A helix-borne phenylalanine, near a group of isoleucines and valines on the strands, marks the site studied here on Spr, a probable endopeptidase from Enterobacteriaceae. The starting design is a 92-residue minibinder that meets this surface through its second and fifth helices. All structures and binding changes come from a structure prediction model and its scoring of the interface, not from experiment.

Target sequence: MPAGKACVTASAAAPRKGIDCSAFVQRTFREQFGLELPRSTSEQQDSGKSISRSQLRTGDLVLFRAGSTGRHVGIYIGNDQFVHASTSSGVTISSMNEPYWKKRYNEARRVLSRS

Starting design: MSEGIEELEKILEGLSDDETLKLFKIFFEVLQNNPSAETIEELIEEFIKKLRKTLPGIDEEKLQRILSDPETLEYLIGLMIRANVKIEQKKQ

Folding the sequences together gives this model.
């Protein structure tokens, strides 16, 4: 596991640090875009349309095979980086090019229909 | 809307588009340079330190106080995301 990068979610070991990755995504899209996304990562994975890695743009959801449930979601913010909730750091930014995340990349979803 | 979020929005409303982009760039750099961020306070301190050099007219004390609230900090992250969406649309 890379030092300083979140690889595990959904732990109650640290209060307030265990912000659920999909809860962060849901809250962000509600607050910033007025868009109600489903609560769970698995439902968010089925939202919007499938986007290839090469077509990513800011605001796309990026999904990884990580965490205790095998699913982890973040929000792409350009330059191969994404923002997400982690149990060790709360909300943070990570690179899709770091070996840990690169190996675990699954797919991307575009939920913002109006640009 | 929480009081912290309202105060944050007022601070940002006082900035030009260029100043706002600089603020988000600095915040982005701070998040990237703290891959093992241990506390919210560490992130805020580094952010304020860098912001002072670039936007010295900003109310640092108020900003540090309101960003210590996790809800307000998450909102700022959301604003950063929205700003980046807007920037990408202009490039298209």
């Amino acid at each position: 596991m890379p030092a300083g990068k979140a690889c595990v979610t959904a732990s109650a070991a640290a209060p307030r640090k265990g912000i659920d990755c999909s809860a962060f995504v849901q809250r962000t899209f509600r607050e910033q875009f007025g868009l109600e996304l489903p609560r769970s990562t698995s439902e968010q994975q089925d939202s919007g349309k499938s986007i290839s890695r090469s077509q990513l743009r800011t605001g796309d959801l990026v999904l990884f095979r990580a965490g205790s449930t095998g699913r982890h979601v973040g929000i792409y913010i350009g330059n191969d980086q994404f923002v997400h909730a982690s149990t060790s750091s709360g909300v943070t930014i990570s690179s899709m090019n770091e070996p840990y995340w690169k190996k675990r990349y699954n797919e991307a979803r575009r939920v913002l229909s109006r640009s | 809307m929480s009081e912290g979020i309202e105060e944050l929005e007022k601070i940002l409303e006082g900035l030009s588009d260029d100043e706002t982009l600089k603020l988000f760039k600095i915040f982005f750099e701070v998040l990237q340079n703290n891959p093992s961020a241990e506390t919210i306070e560490e992130l805020i301190e580094e952010f304020i330190k860098k912001l002072r050099k670039t936007l010295p007219g900003i109310d640092e004390e108020k900003l540090q106080r309101i960003l210590s609230d996790p809800e307000t900090l998450e909102y700022l992250i959301g604003l950063m995301i929205r700003a980046n969406v807007k920037i990408e649309q202009k490039k298209q």

Each step alters the baseline, meaning the best design so far, and substitutions always refer to the binder.

The first step is Glu38Gln + Glu74Asp. Glu38, in a loop, grazes target Lys17, while Glu74, in helix 5, forms a salt bridge with target Arg27 and rests on Val91. The variant ranks far lower and is dropped. It cannot be placed reliably on the target, so there are no contacts to explain the loss or assign it to either substitution.

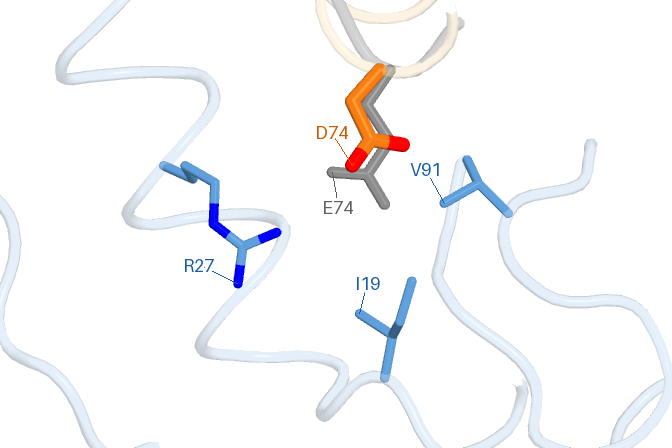
Glu74Asp, overlaid on the earlier pose near target Ile19, Arg27 and Val91, with the old side chain gray, the new one orange and target residues blue. The close-ups each come from a single predicted structure, whose polar contacts are dashed; the discussion ignores those that don't recur across predictions.

Tyr75Met + Ile81Val + Glu88Arg alters helix 5. Tyr75 contacts target Glu31 and Gln32, Ile81 lies against target Phe33 and Ile75, and Glu88 touches target Arg57 and hydrogen-bonds to Thr58. Predicted affinity falls. In a shifted pose, Met75 only brushes the target, Val81 loses Phe33, and Arg88 makes no hydrogen bond to Thr58. Any of these losses could contribute.

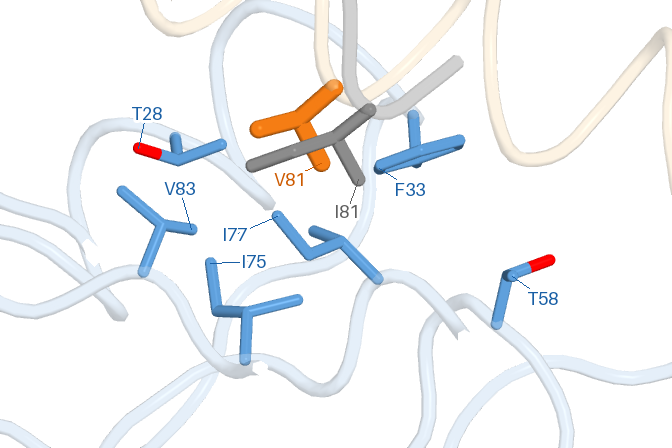
Ile81Val, with target residues including Phe33, Ile75 and Ile77.

Glu74Ala removes the side chain that meets target Arg27 and Val91. The ranking is essentially unchanged, and the starting design remains the baseline. Ala74 touches target Phe24, and as the binder shifts, its Glu71 takes over the salt bridge to Arg27, which may compensate.

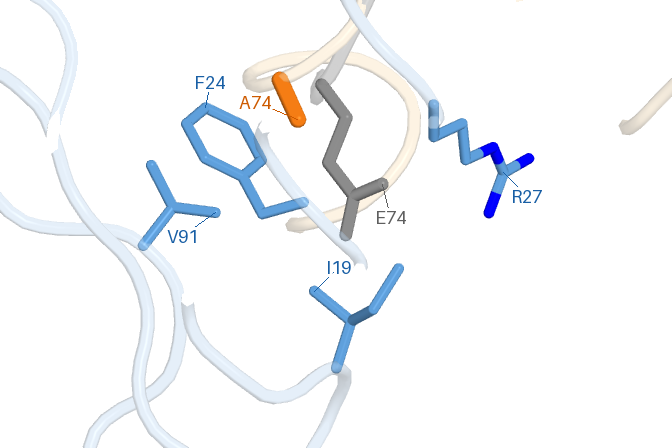
Glu74Ala beside target Phe24, Arg27 and Val91.

In Ile40Met + Gln89Glu, the original Ile40 in helix 3 has no stable target contact, and Gln89 in helix 5 touches target Ser115. The variant is a better predicted binder and becomes the baseline. Met40 reaches target Thr92, while Glu89 makes no lasting contact. The pose shifts, bringing binder Ile77 onto target Val83 and letting binder Arg82 hydrogen-bond to target Gln32. Methionine's longer reach may help, although the two substitutions are not separated.

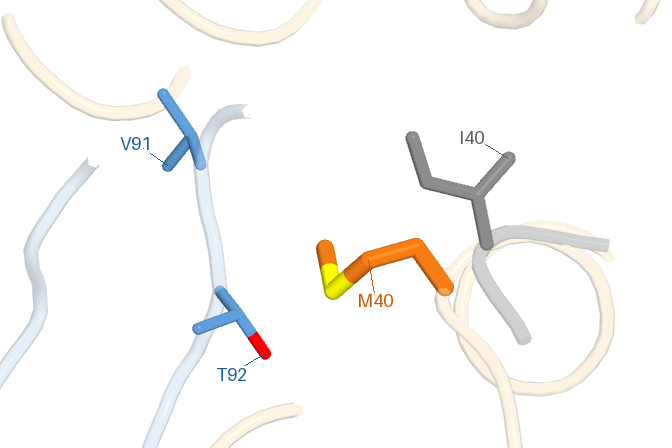
Ile40Met near target Val91 and Thr92, with the old binder overlaid on the new pose.

Ser2Gln + Leu31Tyr changes a loop residue with no target contact and a helix 2 leucine that sits against target Ile93. The result is inferior by the score. Tyr31 still touches Ile93 and Gln2 remains free, but the binder moves and its Ile77 loses target Val83. The larger ring may disturb the fit.

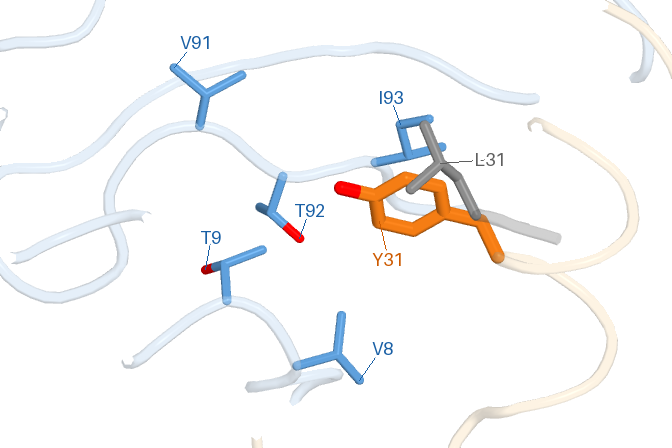
Leu31Tyr near target Val91, Thr92 and Ile93, with the old binder overlaid on the new pose.

The next step is Ile5Thr + Glu74Arg. Ile5, in helix 1, makes no target contact, and Glu74 in this baseline touches only target Val91. Predicted affinity holds level, and the pair is not kept. The pose shifts, and Arg74 leans on target Phe24 close to the like-charged Arg27. Tolerance of a charge reversal suggests that an acid is not essential here.

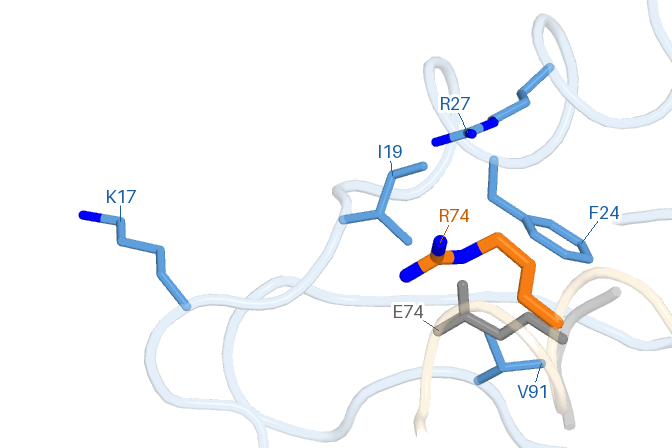
Glu74Arg with target Phe24, Arg27 and Val91.

Glu38Lys reverses the charge of a loop residue that now has no consistent target contact. The design ranks higher, and the substitution is carried forward. Lys38 makes no steady contact either, so the contacts leave the gain unexplained.

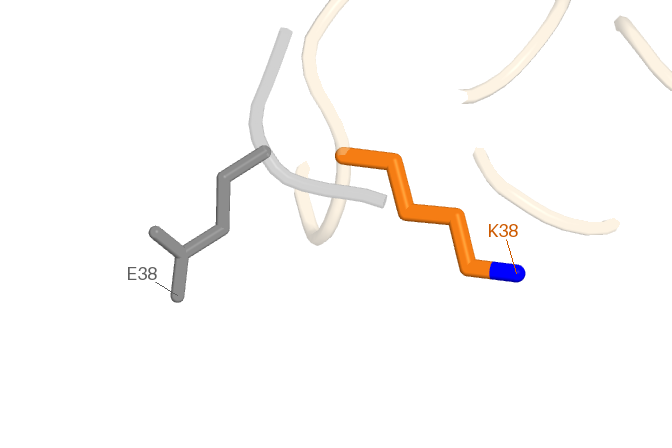
Glu38Lys, with no target residue near enough to be drawn.

Ala37Glu + Thr39Pro changes the two flanking loop residues, neither of which engages the target. Predicted affinity rises, and both join the baseline. Glu37 lies against target Ser94 and Glu98 and hydrogen-bonds to the backbone of Ser95. These contacts may outweigh repulsion from Glu98, and Pro39, which contacts nothing on the target, could stiffen the loop.

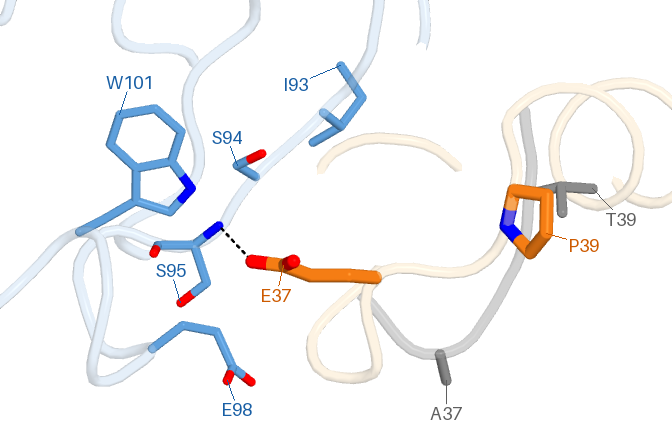
Ala37Glu and Thr39Pro near target Ser94, Ser95 and Glu98.

Phe28His + Asn84Gln + Val85Ile spans helices 2 and 5. Phe28 rests on target Ile77, Asn84 skims target Thr58, and Val85 contacts target Phe33, Thr58 and Leu112. The variant is superior by the score and becomes the baseline. His28 hydrogen-bonds to the backbone of target Ile77, Gln84 sits more fully against Thr58, and Ile85 keeps Phe33 and Thr58 but not Leu112. The new bond and the longer side chains are plausible contributors, though none is tested alone.

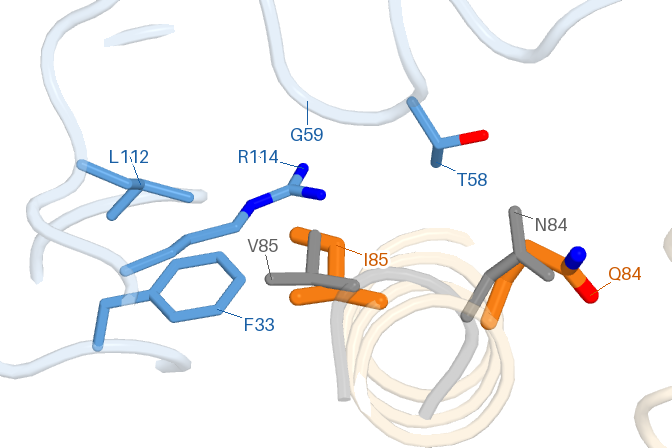
Val85Ile and Asn84Gln with target Phe33, Thr58, Leu112 and Arg114.

Glu88His replaces the glutamate that hydrogen-bonds to target Thr58. This gives a poorer predicted binder. His88 holds no stable contact, suggesting that the flexible carboxylate reaches Thr58 in a way the ring cannot.

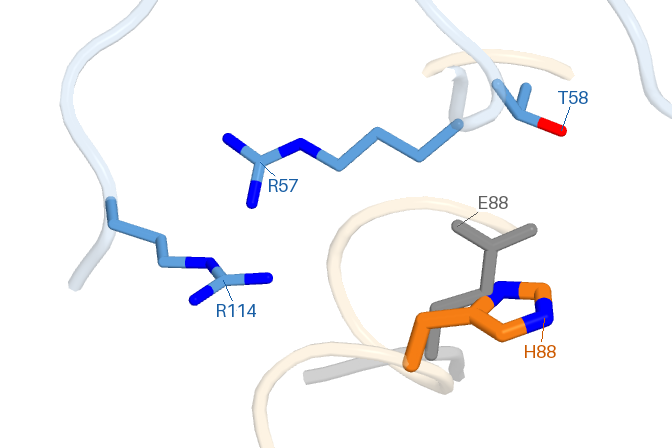
Glu88His near target Arg57, Thr58 and Arg114.

In Gln32Trp + Glu74Ile + Glu88Tyr, binder Gln32 starts out against target Asn79, with a backbone hydrogen bond to it. Glu74 contacts target Phe24, Val91 and Arg27, and Glu88 bonds to target Thr58. Predicted affinity falls sharply. Trp32 spreads over target Ile77, Gly78 and Asn79 without the hydrogen bond, Ile74 keeps the nonpolar contacts but not the salt bridge, and Tyr88 just reaches Arg57. Added nonpolar surface apparently fails to replace the polar contacts, although the share of each substitution is unknown.

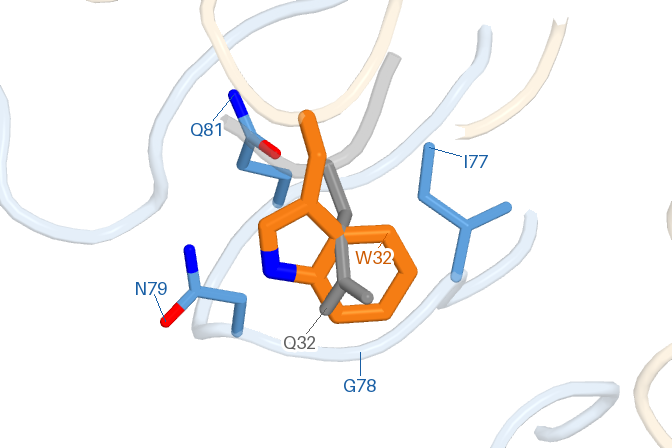
Gln32Trp with target Ile77, Gly78, Asn79 and Gln81.

Leu79Asn affects a helix 5 residue that only grazes target Gln32. The variant ranks level with the baseline and is not adopted. The asparagine makes the same marginal contact, so this side chain probably adds little.

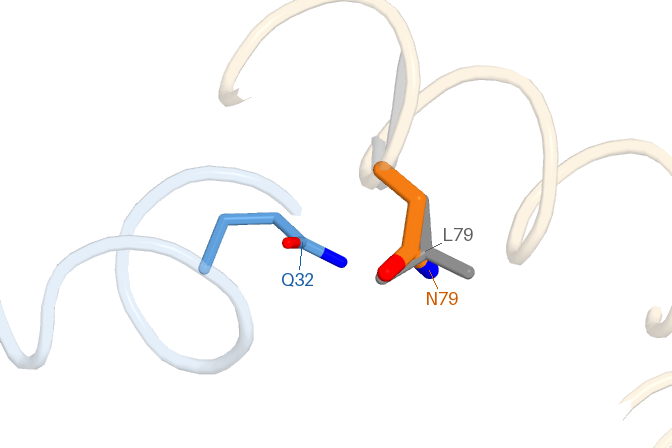
Leu79Asn beside target Gln32.

Pro70Glu replaces a helix 5 proline that has no lasting target contact. The design is a better predicted binder and becomes the baseline. Glu70 lies against target Gly90 and Val91 and hydrogen-bonds to the Val91 backbone. The gain likely reflects this added attachment to the strand, which a proline side chain cannot make.

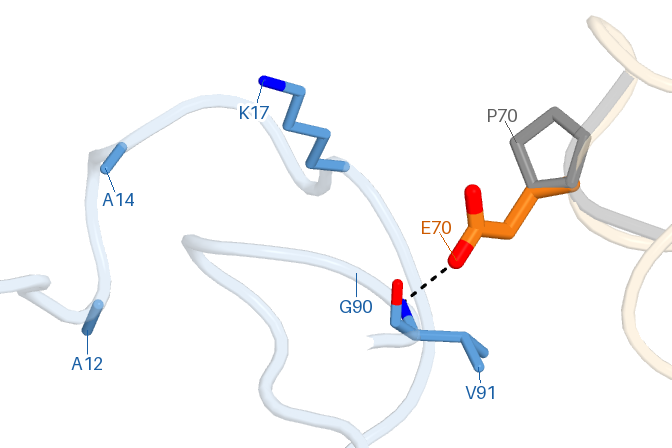
Pro70Glu with target Lys17, Gly90 and Val91.

Leu79Pro returns to the leucine at the fringe of target Gln32. The variant is far inferior by the score. Pro79 contacts that glutamine, but binder Gln32 and Asn33 lose their hydrogen bonds to target Asn79, and binder Gln32 finds other partners. Since asparagine is tolerated here, the likely cause is distortion of the helix by proline.

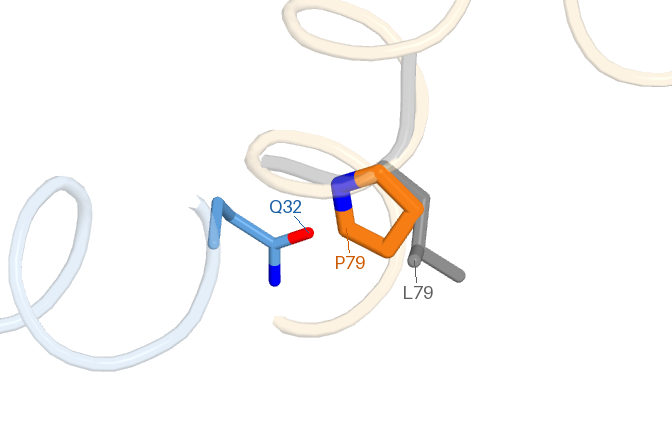
Leu79Pro beside target Gln32.

Ile11Met changes a helix 1 residue with no target contact. Predicted affinity is about the same, and the baseline stands. Met11 also stays off the target, and new contacts from binder Leu73 and Ile77 to target Val91 bring no evident benefit.

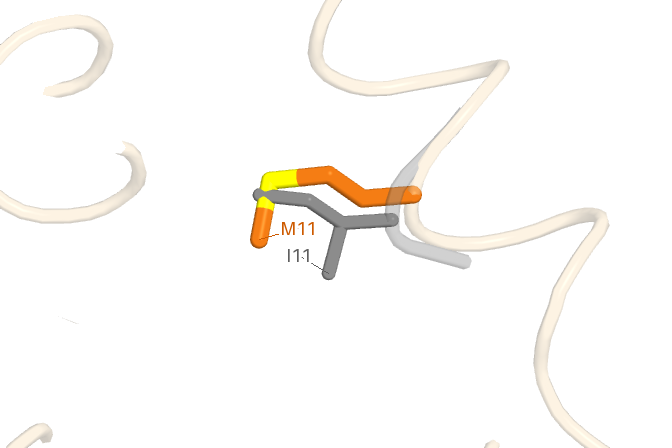
Ile11Met, with no target residue within drawing range.

Gly4Ala alters another helix 1 position that does not engage the target. The ranking hardly moves, and glycine is retained. Ala4 makes no contact, although binder Asn34 gains a hydrogen bond to the backbone of target Ile93.

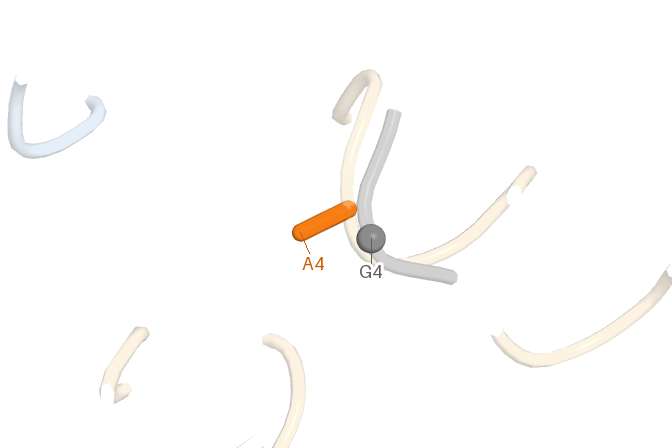
Gly4Ala, with no target residue close enough to show.

Gly78Met adds a side chain where helix 5 lightly touches target Thr28 and Gln32. The variant is comparable by the score and is not kept. Met78 contacts target Phe24, Arg27, Thr28 and Gln32, but binder Arg82 loses its backbone partner at target Gln32, and binder Glu70 and Ile81 each lose a packing contact. Gains and losses may cancel.

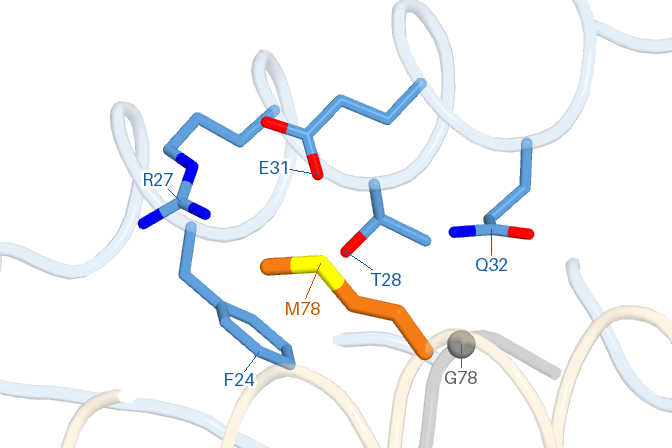
Gly78Met among target Phe24, Arg27, Thr28, Glu31 and Gln32.

Arg82Ile replaces the helix 5 arginine that hydrogen-bonds to the backbone of target Gln32 and lies against Phe33. The design ranks much lower and is dropped. Ile82 touches both residues but cannot donate the hydrogen bond, and binder Met40 loses target Val91. The position appears to need arginine's reach and polar tip as well as its hydrocarbon stem.

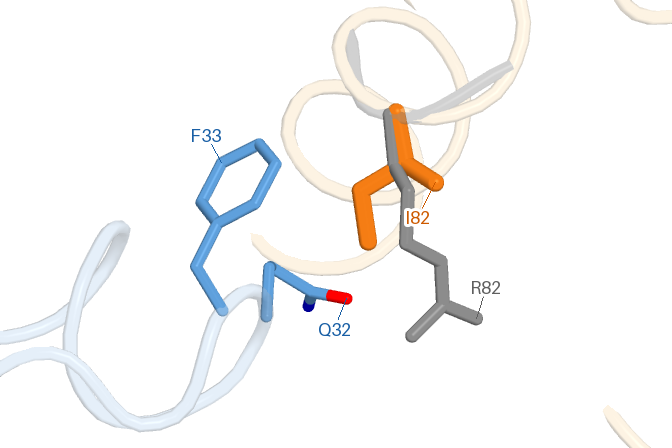
Arg82Ile with target Gln32 and Phe33.

The best design is the baseline established by Pro70Glu, which also carries Phe28His, Ala37Glu, Glu38Lys, Thr39Pro, Ile40Met, Asn84Gln, Val85Ile and Gln89Glu. It ranks far higher than the start, and its interface is predicted with confidence.

Final design: MSEGIEELEKILEGLSDDETLKLFKIFHEVLQNNPSEKPMEELIEEFIKKLRKTLPGIDEEKLQRILSDEETLEYLIGLMIRAQIKIEEKKQ

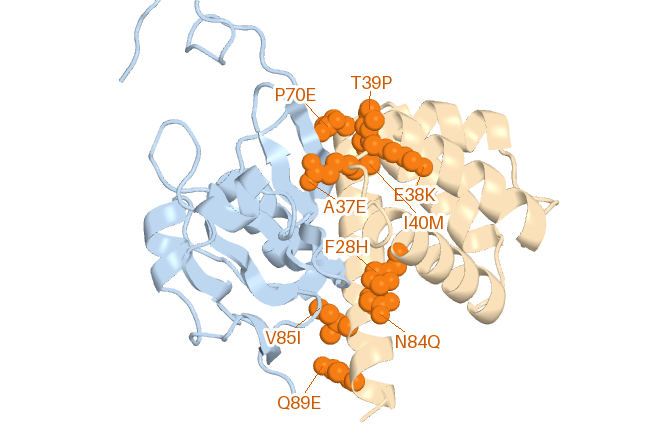
The final complex, with the target pale blue, the binder pale orange and side chains that differ from the start as orange spheres.

The predictions favor a binder that covers the target's hydrophobic surface with aliphatic side chains and secures the margins with hydrogen bonds. Binder Leu31, Met40 and Leu43 cover target Ile93, while binder Ile77, Ile81 and Ile85 meet target Val83, Ile75 and Phe33, respectively. The clearest single-substitution evidence supports an arginine at binder position 82 for the target's Gln32 backbone, and glutamates at 70 and 88 for the Val91 backbone and Thr58. In the final model, binder Glu88 and Glu89 also pair with target Arg114, and His28 and Glu37 bond to the target backbone. Lysine is preferred over glutamate at 38 for no evident reason, whereas positions 74 and 78 and the tested sites in helix 1 allow some variation. The predictions argue against proline at 79, in the middle of helix 5, and against trading hydrogen-bonding side chains at 82 or 88 for branched or ring-shaped ones. Less certainly, they also disfavor large aromatics at 31 and 32.